# Editing a minibinder against a histone acetyltransferase

The target, a bilaterian histone acetyltransferase or one domain of it: MQNDVNQDAGEQRRQSIQRAIQSLMHACQCKDANCRLHSCQKMKRVVAHTKSCRRKTNGGCPICKQLIALCCYHAKHCNENKCLVPFCQQLKQKLRQRRLQQRLRQAQMLRRRMALMAGNQYEARSNLAKGG

The starting binder, 83 residues long: SKERRRRIIEFIRSAVKEAVKGMSPEKREEAYRVFNGIIEKIEKNPDISDLEIIKMLDKGQEAVGDPKLEEKMQEVKIYIHFN

The predicted pose of the binder on its target:
């Protein structure tokens, strides 16, 4: 009996992504060309393809596109300094730069808003002194 | 398989439901209309390929044009490609 069917399906979806990440991490470490895990063999082929693919960065290759997307999902939650997942370090750096830019923009907007409120309070106080 | 296809449909539905929480009522209705149409096509064609499903999801997310929806559909496409 499920109290929240959509959250259960969403959790299963996220768990399947985590299993795909674990298969990727395994395949990156696995030296056995004849590994019996079907997921390892499939993932090794995808990773090998991305190393030689000439169209991986501009969206011209659907195989590379999906692997890069999986790596992005992993990188959002990865705290490993020596992560073996392809692109993980580059993706972490890009995510940190984007977050910093967002924080700077929010701080600038807050500063502008506070300056506007301070100006309004000063003007209102000045008007009261003249009027009154 | 039939079980896998059902799982894909469930994942599409859950992804849309999560994505629409921040949308206006009009955008939410559009998102459901687009993706319910995709689900019907998957249900009616048991031989539909993974690539065709992914292409339909790409077109659907482009038509709605919402960043959160695109993120959630990416999760579904990853499941389809790696499972």
């Amino acid at each position: 009996m499920q109290n929240d069917v959509n959250q259960d399906a969403g959790e299963q979806r996220r768990q399947s992504i985590q299993r795909a990440i674990q298969s990727l991490m395994h395949a990156c470490q696995c030296k056995d060309a004849n590994c019996r895990l079907h997921s390892c063999q499939k993932m090794k082929r995808v990773v090998a393809h991305t190393k030689s693919c000439r169209r991986k960065t501009n969206g011209g290759c659907p195989i590379c596109k999906q692997l890069i997307a999986l790596c992005c999902y992993h990188a959002k939650h990865c705290n490993e300094n020596k992560c073996l997942v392809p692109f993980c370090q580059q993706l972490k750096q890009k995510l940190r730069q984007r977050r910093l830019q967002q924080r700077l923009r929010q701080a600038q907007m807050l500063r502008r808003r506070m300056a506007l409120m301070a100006g309004n309070q000063y003007e209102a106080r000045s008007n009261l002194a003249k009027g009154g | 398989s039939k079980e896998r296809r059902r799982r894909i449909i469930e994942f599409i539905r859950s992804a849309v439901k999560e994505a629409v929480k921040g949308m206006s009522p009009e955008k939410r209705e559009e998102a459901y209309r687009v993706f319910n149409g995709i689900i019907e096509k998957i249900e009616k064609n048991p031989d539909i390929s993974d690539l065709e499903i992914i292409k339909m999801l790409d077109k659907g997310q482009e038509a709605v044009g919402d960043p959160k929806l695109e993120e959630k559909m990416q999760e579904v496409k990853i499941y389809i490609h790696f499972n």

The site was largely helical. It included the target's basic pair Arg13 and Arg14, a hydrophobic patch around Met43, Leu67 and Leu70, and a rim running from Pro62 to Gln66. The binder initially met it with helices 1 and 4.

All structures and binding outcomes here were predicted by computation, not measured. Each mutant carried two binder edits and was compared with the working design, the best sequence up to that point.

## Helix 1 and the end of helix 4

The first mutant combined p.Ser14Tyr and p.Phe82Asp. In helix 1, Ser14 had touched target Ala9 and hydrogen-bonded to target Arg13; in helix 4, Phe82 had rested on the hydrophobic patch. The mutant was predicted to bind far more weakly. No reliable complex emerged, plausibly in part because burying a carboxylate is costly.

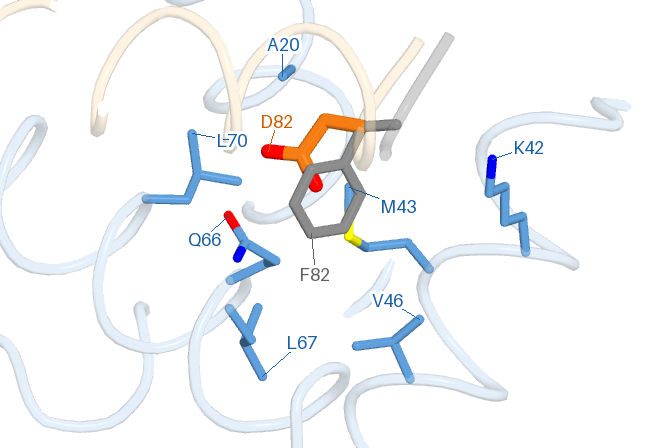
Binder edit p.Phe82Asp overlaid on the earlier pose, old side chain gray and new orange, with target residues including Met43, Leu67 and Leu70 in blue. The close-ups each come from a single predicted structure, whose polar contacts are dashed; the description keeps to bonds found in a majority of the models.

Next, p.Ser14Ala accompanied p.Lys17Ser, which shortened a helix 1 lysine lying against target Asn6. Predicted binding was weaker. Ser17 hydrogen-bonded to that asparagine, while Ala14 still touched target Ala9 but had no hydroxyl for target Arg13, a possible cause of the loss.

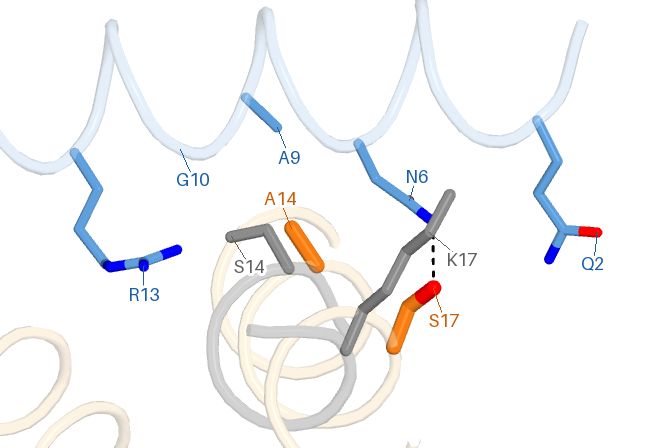
Edits p.Ser14Ala and p.Lys17Ser beside target Asn6, Ala9 and Arg13.

The pair p.Ser14Met and p.Glu18Val replaced the same serine and a helix 1 glutamate that had formed salt bridges with target Arg13 and Arg14. Modelled binding fell sharply. The binder's position became uncertain, perhaps because nonpolar side chains could not satisfy the arginines.

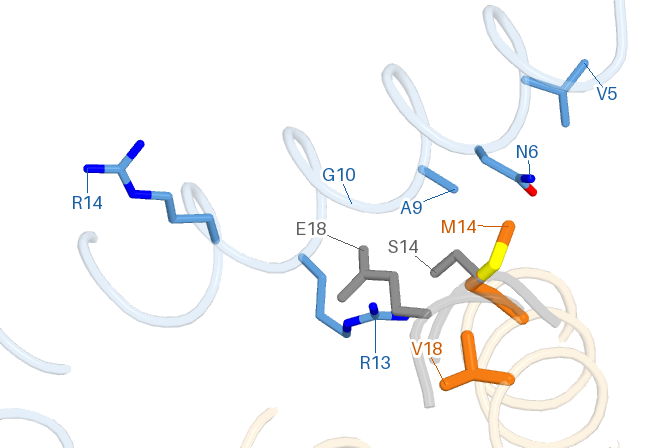
Edits p.Ser14Met and p.Glu18Val near target Ala9, Arg13 and Arg14.

Then p.Ser14Ala returned with p.Gln74Tyr. In helix 4, Gln74 had hydrogen-bonded to target Gln66 and touched target Ala69. This mutant was predicted to bind much more weakly and could not be placed reliably. The earlier Ala14 mutant had suffered less, casting suspicion on the bulky tyrosine.

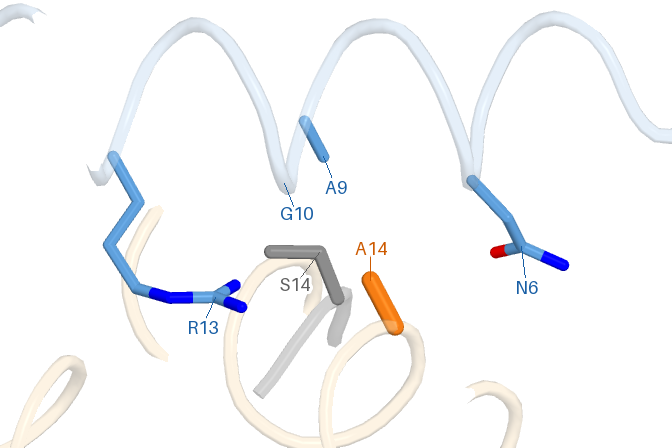
Edit p.Ser14Ala with target Ala9 and Arg13.

Within helix 4, p.Glu71Met and p.His81Asp replaced a glutamate that had grazed target Lys76 and a histidine set against target Ile63 and Gln66. Computed binding was far weaker, with no dependable pose. Aspartate probably made a poor neighbor for the nonpolar isoleucine.

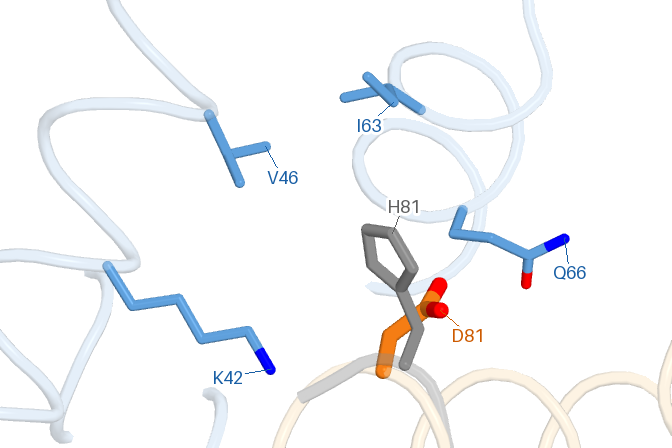
Edit p.His81Asp overlaid on the earlier pose, near target Ile63 and Gln66.

Together, p.Glu18Tyr and p.Gln74Leu removed polar partners of the target's basic pair and Gln66. Much weaker binding was predicted. The new contacts were uncertain, although losing the negative charge offered one explanation.

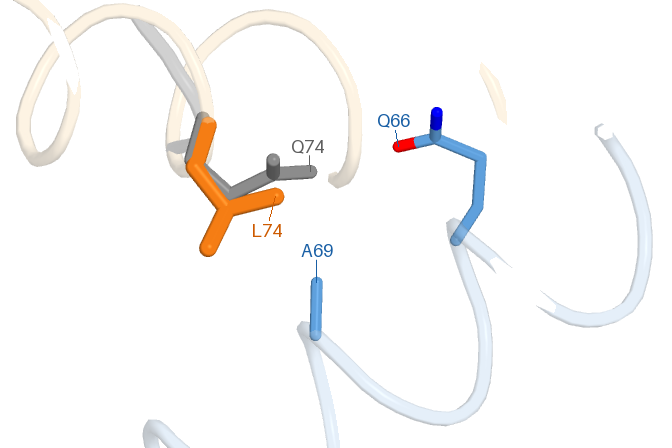
Edit p.Gln74Leu on the earlier pose, beside target Gln66 and Ala69.

With p.Gln74His and p.Phe82Met, both edited positions had contacted target Gln66, and the second also the hydrophobic patch. The mutant was expected to bind far more weakly and lacked a convincing pose. Flexible methionine may have substituted poorly for a broad, rigid ring.

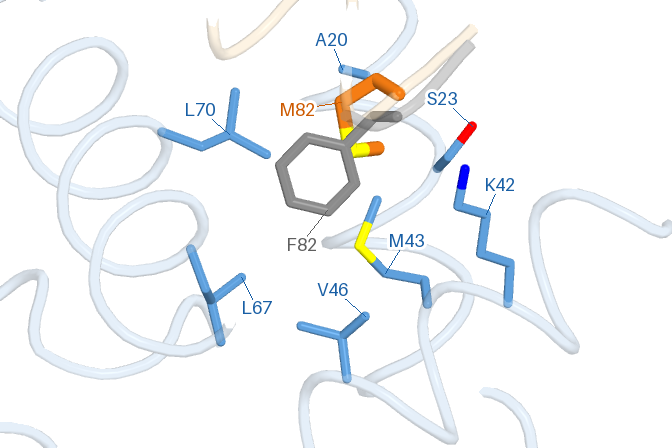
Edit p.Phe82Met on the earlier pose, among target Met43, Val46 and Leu70.

## Helix 3 and the charged flanks

The edits p.Glu10Tyr and p.Leu51Ile changed a helix 1 glutamate that had only brushed target Ala9 and a helix 3 leucine without a steady contact. This mutant was predicted to bind more tightly and became the working design. Tyr10 settled against target Ala9, and Ile51 against target Ile63. Binder Glu75 gained a salt bridge to target Arg14 but left target Tyr73, and binder Ser14 left target Ala9. Added nonpolar contact from either edit could have explained the gain.

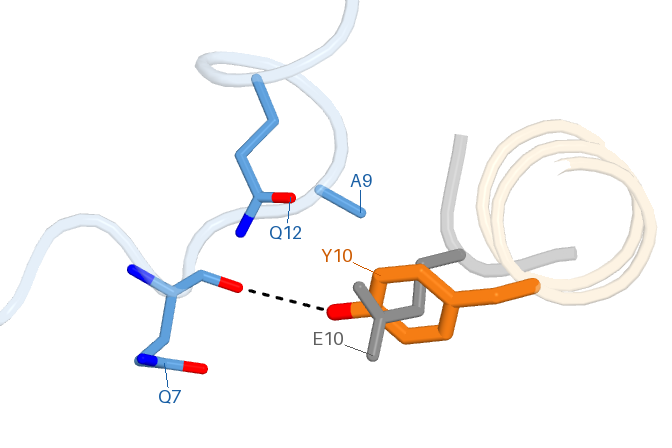
Edit p.Glu10Tyr with target Gln7, Ala9 and Gln12.

On this background, p.Lys72Asp joined p.Phe82Met. Lys72, in helix 4, had sat near the like charges of target Arg13 and Arg14, while Phe82 had by now also reached target Ala20 and Val46. Predicted binding dropped steeply, leaving no trustworthy pose. Loss of the ring may have outweighed any benefit of charge reversal.

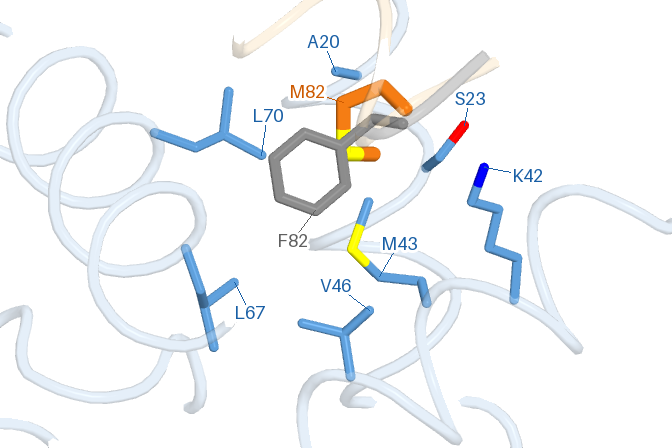
Edit p.Phe82Met on the earlier pose, near target Ala20, Met43 and Leu67.

In helix 4, p.Val76Gln and p.Lys77Ser replaced a valine that had scarcely reached target Arg13 and a lysine near the like-charged target Lys65. The model predicted far weaker binding and gave no reliable complex. The old contacts did not explain this.

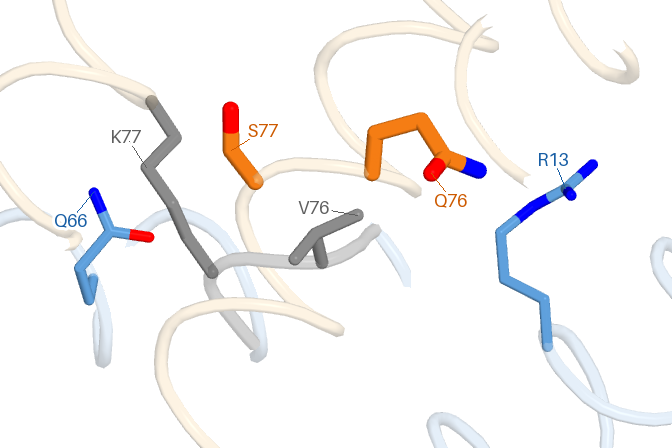
Edits p.Val76Gln and p.Lys77Ser with target Arg13 and Gln66.

The pair p.Arg4Ala and p.Lys72Glu removed positive charges near target Lys42 and the basic pair, respectively. It was predicted to bind much more weakly, with its placement unresolved. Simple charge matching would have suggested the opposite.

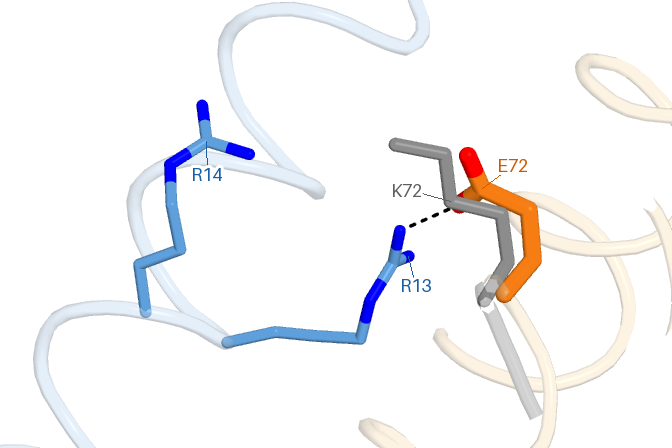
Edit p.Lys72Glu beside target Arg13 and Arg14.

Next came p.Glu18Ser and p.Ile51Trp. Glu18 had bridged to target Arg13, though close to the acidic target Asp8, and Ile51 had touched target Ile63. Computed binding weakened greatly, and no clear pose remained. A lost salt bridge or crowding by tryptophan could have been responsible.

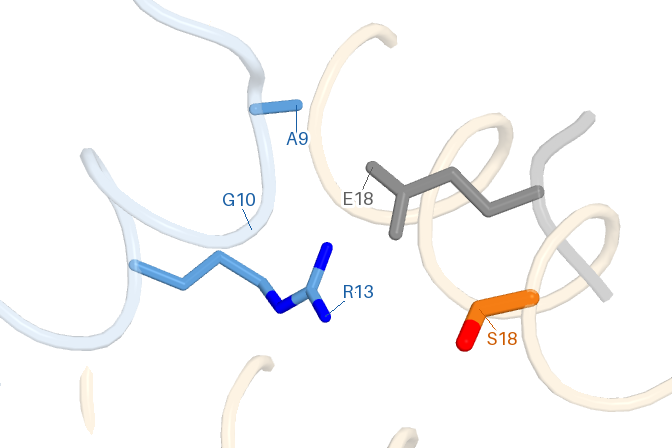
Edit p.Glu18Ser near target Ala9, Gly10 and Arg13.

## Helix 4, from the hydrophobic patch to the basic pair

The edits p.His81Ser and p.Phe82Leu shrank neighboring side chains. His81 had touched target Val46, Ile63 and Gln66, with a backbone hydrogen bond to target Lys42; Phe82 had covered the patch. Far weaker binding was predicted. Ser81 retained only target Gln66, and Leu82 only target Val46 and Leu70, suggesting an underfilled interface. Binder Glu75 also lost its bridge to target Arg14.

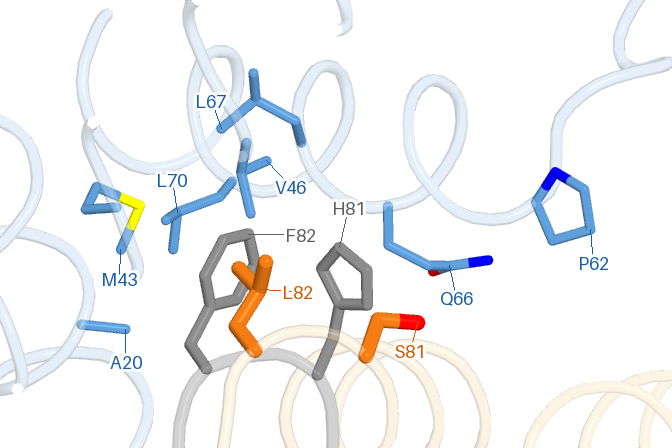
Edits p.His81Ser and p.Phe82Leu among target Val46, Gln66 and Leu70.

Another mutant paired p.Gln74Arg with p.His81Leu, replacing two residues that had contacted target Gln66. It was predicted to bind more tightly, and both edits were carried forward. Arg74 lay against target Ala69 without the old hydrogen bond. Leu81 kept the backbone bond to target Lys42 and contact with target Ile63 and Gln66. Leucine plausibly suited this partly nonpolar surface better than aspartate or serine had, though its contribution was not isolated.

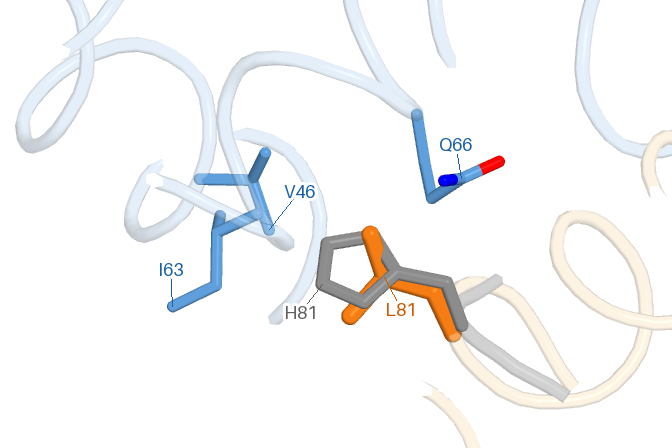
Edit p.His81Leu with target Val46, Ile63 and Gln66.

Then p.Lys72Gln and p.Val76Thr altered the lysine beside the basic pair and the valine skimming target Arg13. Modelled binding was much weaker. Gln72 hydrogen-bonded to that arginine, and Thr76 still only skimmed it. The cost may have lain elsewhere: binder Glu18 lost its bridge to target Arg13, and binder Lys55 left target Pro62.

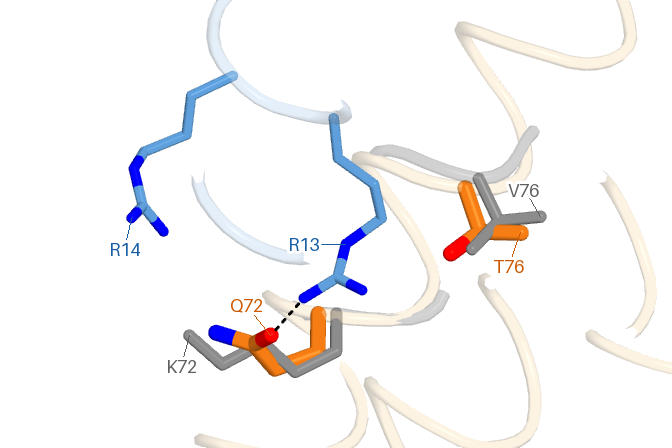
Edits p.Lys72Gln and p.Val76Thr near target Arg13 and Arg14.

With p.Lys72Tyr and p.Phe82Tyr, tyrosines replaced the residues facing the basic pair and the patch. This mutant was expected to bind more weakly. Tyr72 hardly reached target Arg13, which again lost binder Glu18. Tyr82 gave up target Gln66 and Leu67, and binder Leu81 left target Ile63, perhaps because the added hydroxyl disturbed the fit.

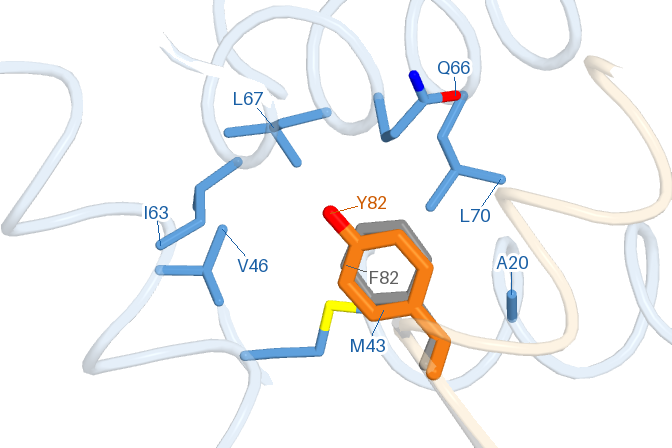
Edit p.Phe82Tyr among target Ala20, Met43, Val46 and Leu70.

## The rim and the surface around Arg13

The edits p.Asp58Met and p.Lys77Arg replaced a helix 3 aspartate salt-bridged to target Lys65 and a lysine by then resting on target Gln66. Tighter binding was predicted, making this the working design. Met58 lay against target Pro62 and Lys65, Arg77 hydrogen-bonded to target Gln66, and binder Ile54 also reached that glutamine. Together these contacts apparently repaid the lost bridge.

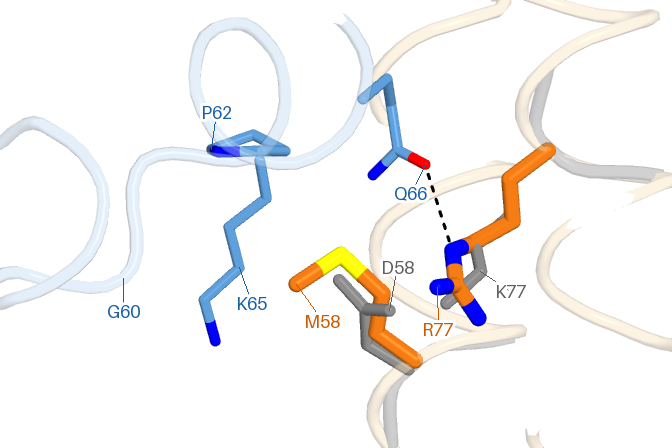
Edits p.Asp58Met and p.Lys77Arg with target Pro62, Lys65 and Gln66.

The pair p.Phe11Asp and p.Lys72Met replaced a helix 1 ring lying on target Gln12 and Arg13, and the lysine near the basic pair. The mutant was predicted to bind far more weakly. Asp11 bridged to target Arg13, which Met72 merely brushed, but binder Glu18 and Glu75 lost their bridges to target Arg13 and Arg14, respectively. The new ion pair seemingly could not replace these and the ring's packing.

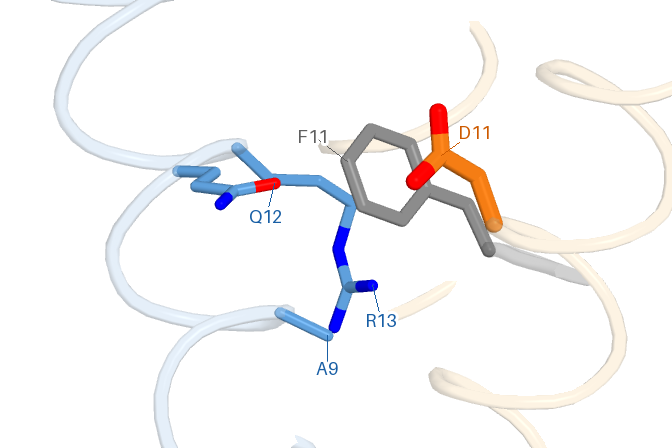
Edit p.Phe11Asp beside target Ala9, Gln12 and Arg13.

## The whole interface

The best design carried p.Glu10Tyr, p.Leu51Ile, p.Asp58Met, p.Gln74Arg, p.Lys77Arg and p.His81Leu. It was predicted to bind far more tightly than the start, with a confidently modelled interface.

Its sequence: SKERRRRIIYFIRSAVKEAVKGMSPEKREEAYRVFNGIIEKIEKNPDISDIEIIKMLMKGQEAVGDPKLEEKMREVRIYILFN

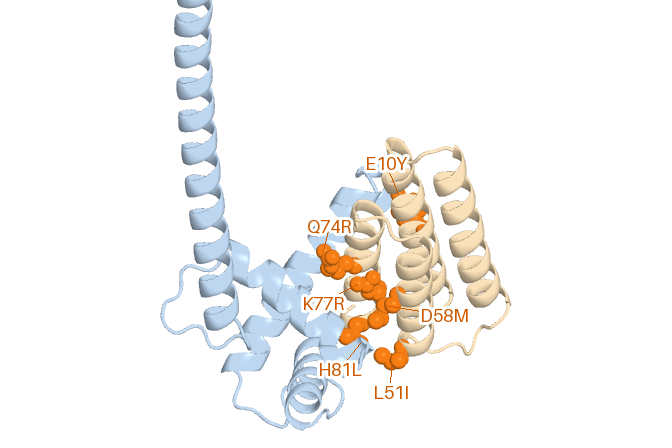
The final complex, target pale blue and binder pale orange, with side chains changed from the start as orange spheres.

The predictions favored a binder with hydrophobic Ile78, Leu81 and Phe82 over and around the patch, and with Phe11, the Ser14 hydroxyl and acidic Glu18 and Glu75 surrounding target Arg13. Ile78 and Glu75 were never edited, so their roles rested on contacts alone. At the binder's edges, the predictions favored packing from Tyr10, Ile51 and Met58, and arginines at 74 and 77.

Because edits came in pairs, each individual preference remained an inference. The predictions argued against replacing binder Phe82, putting small polar residues at 81, or removing the polar groups at 14 and 18. They also favored keeping binder Lys72: despite its like-charged neighbors, every mutant lacking it was predicted to bind more weakly.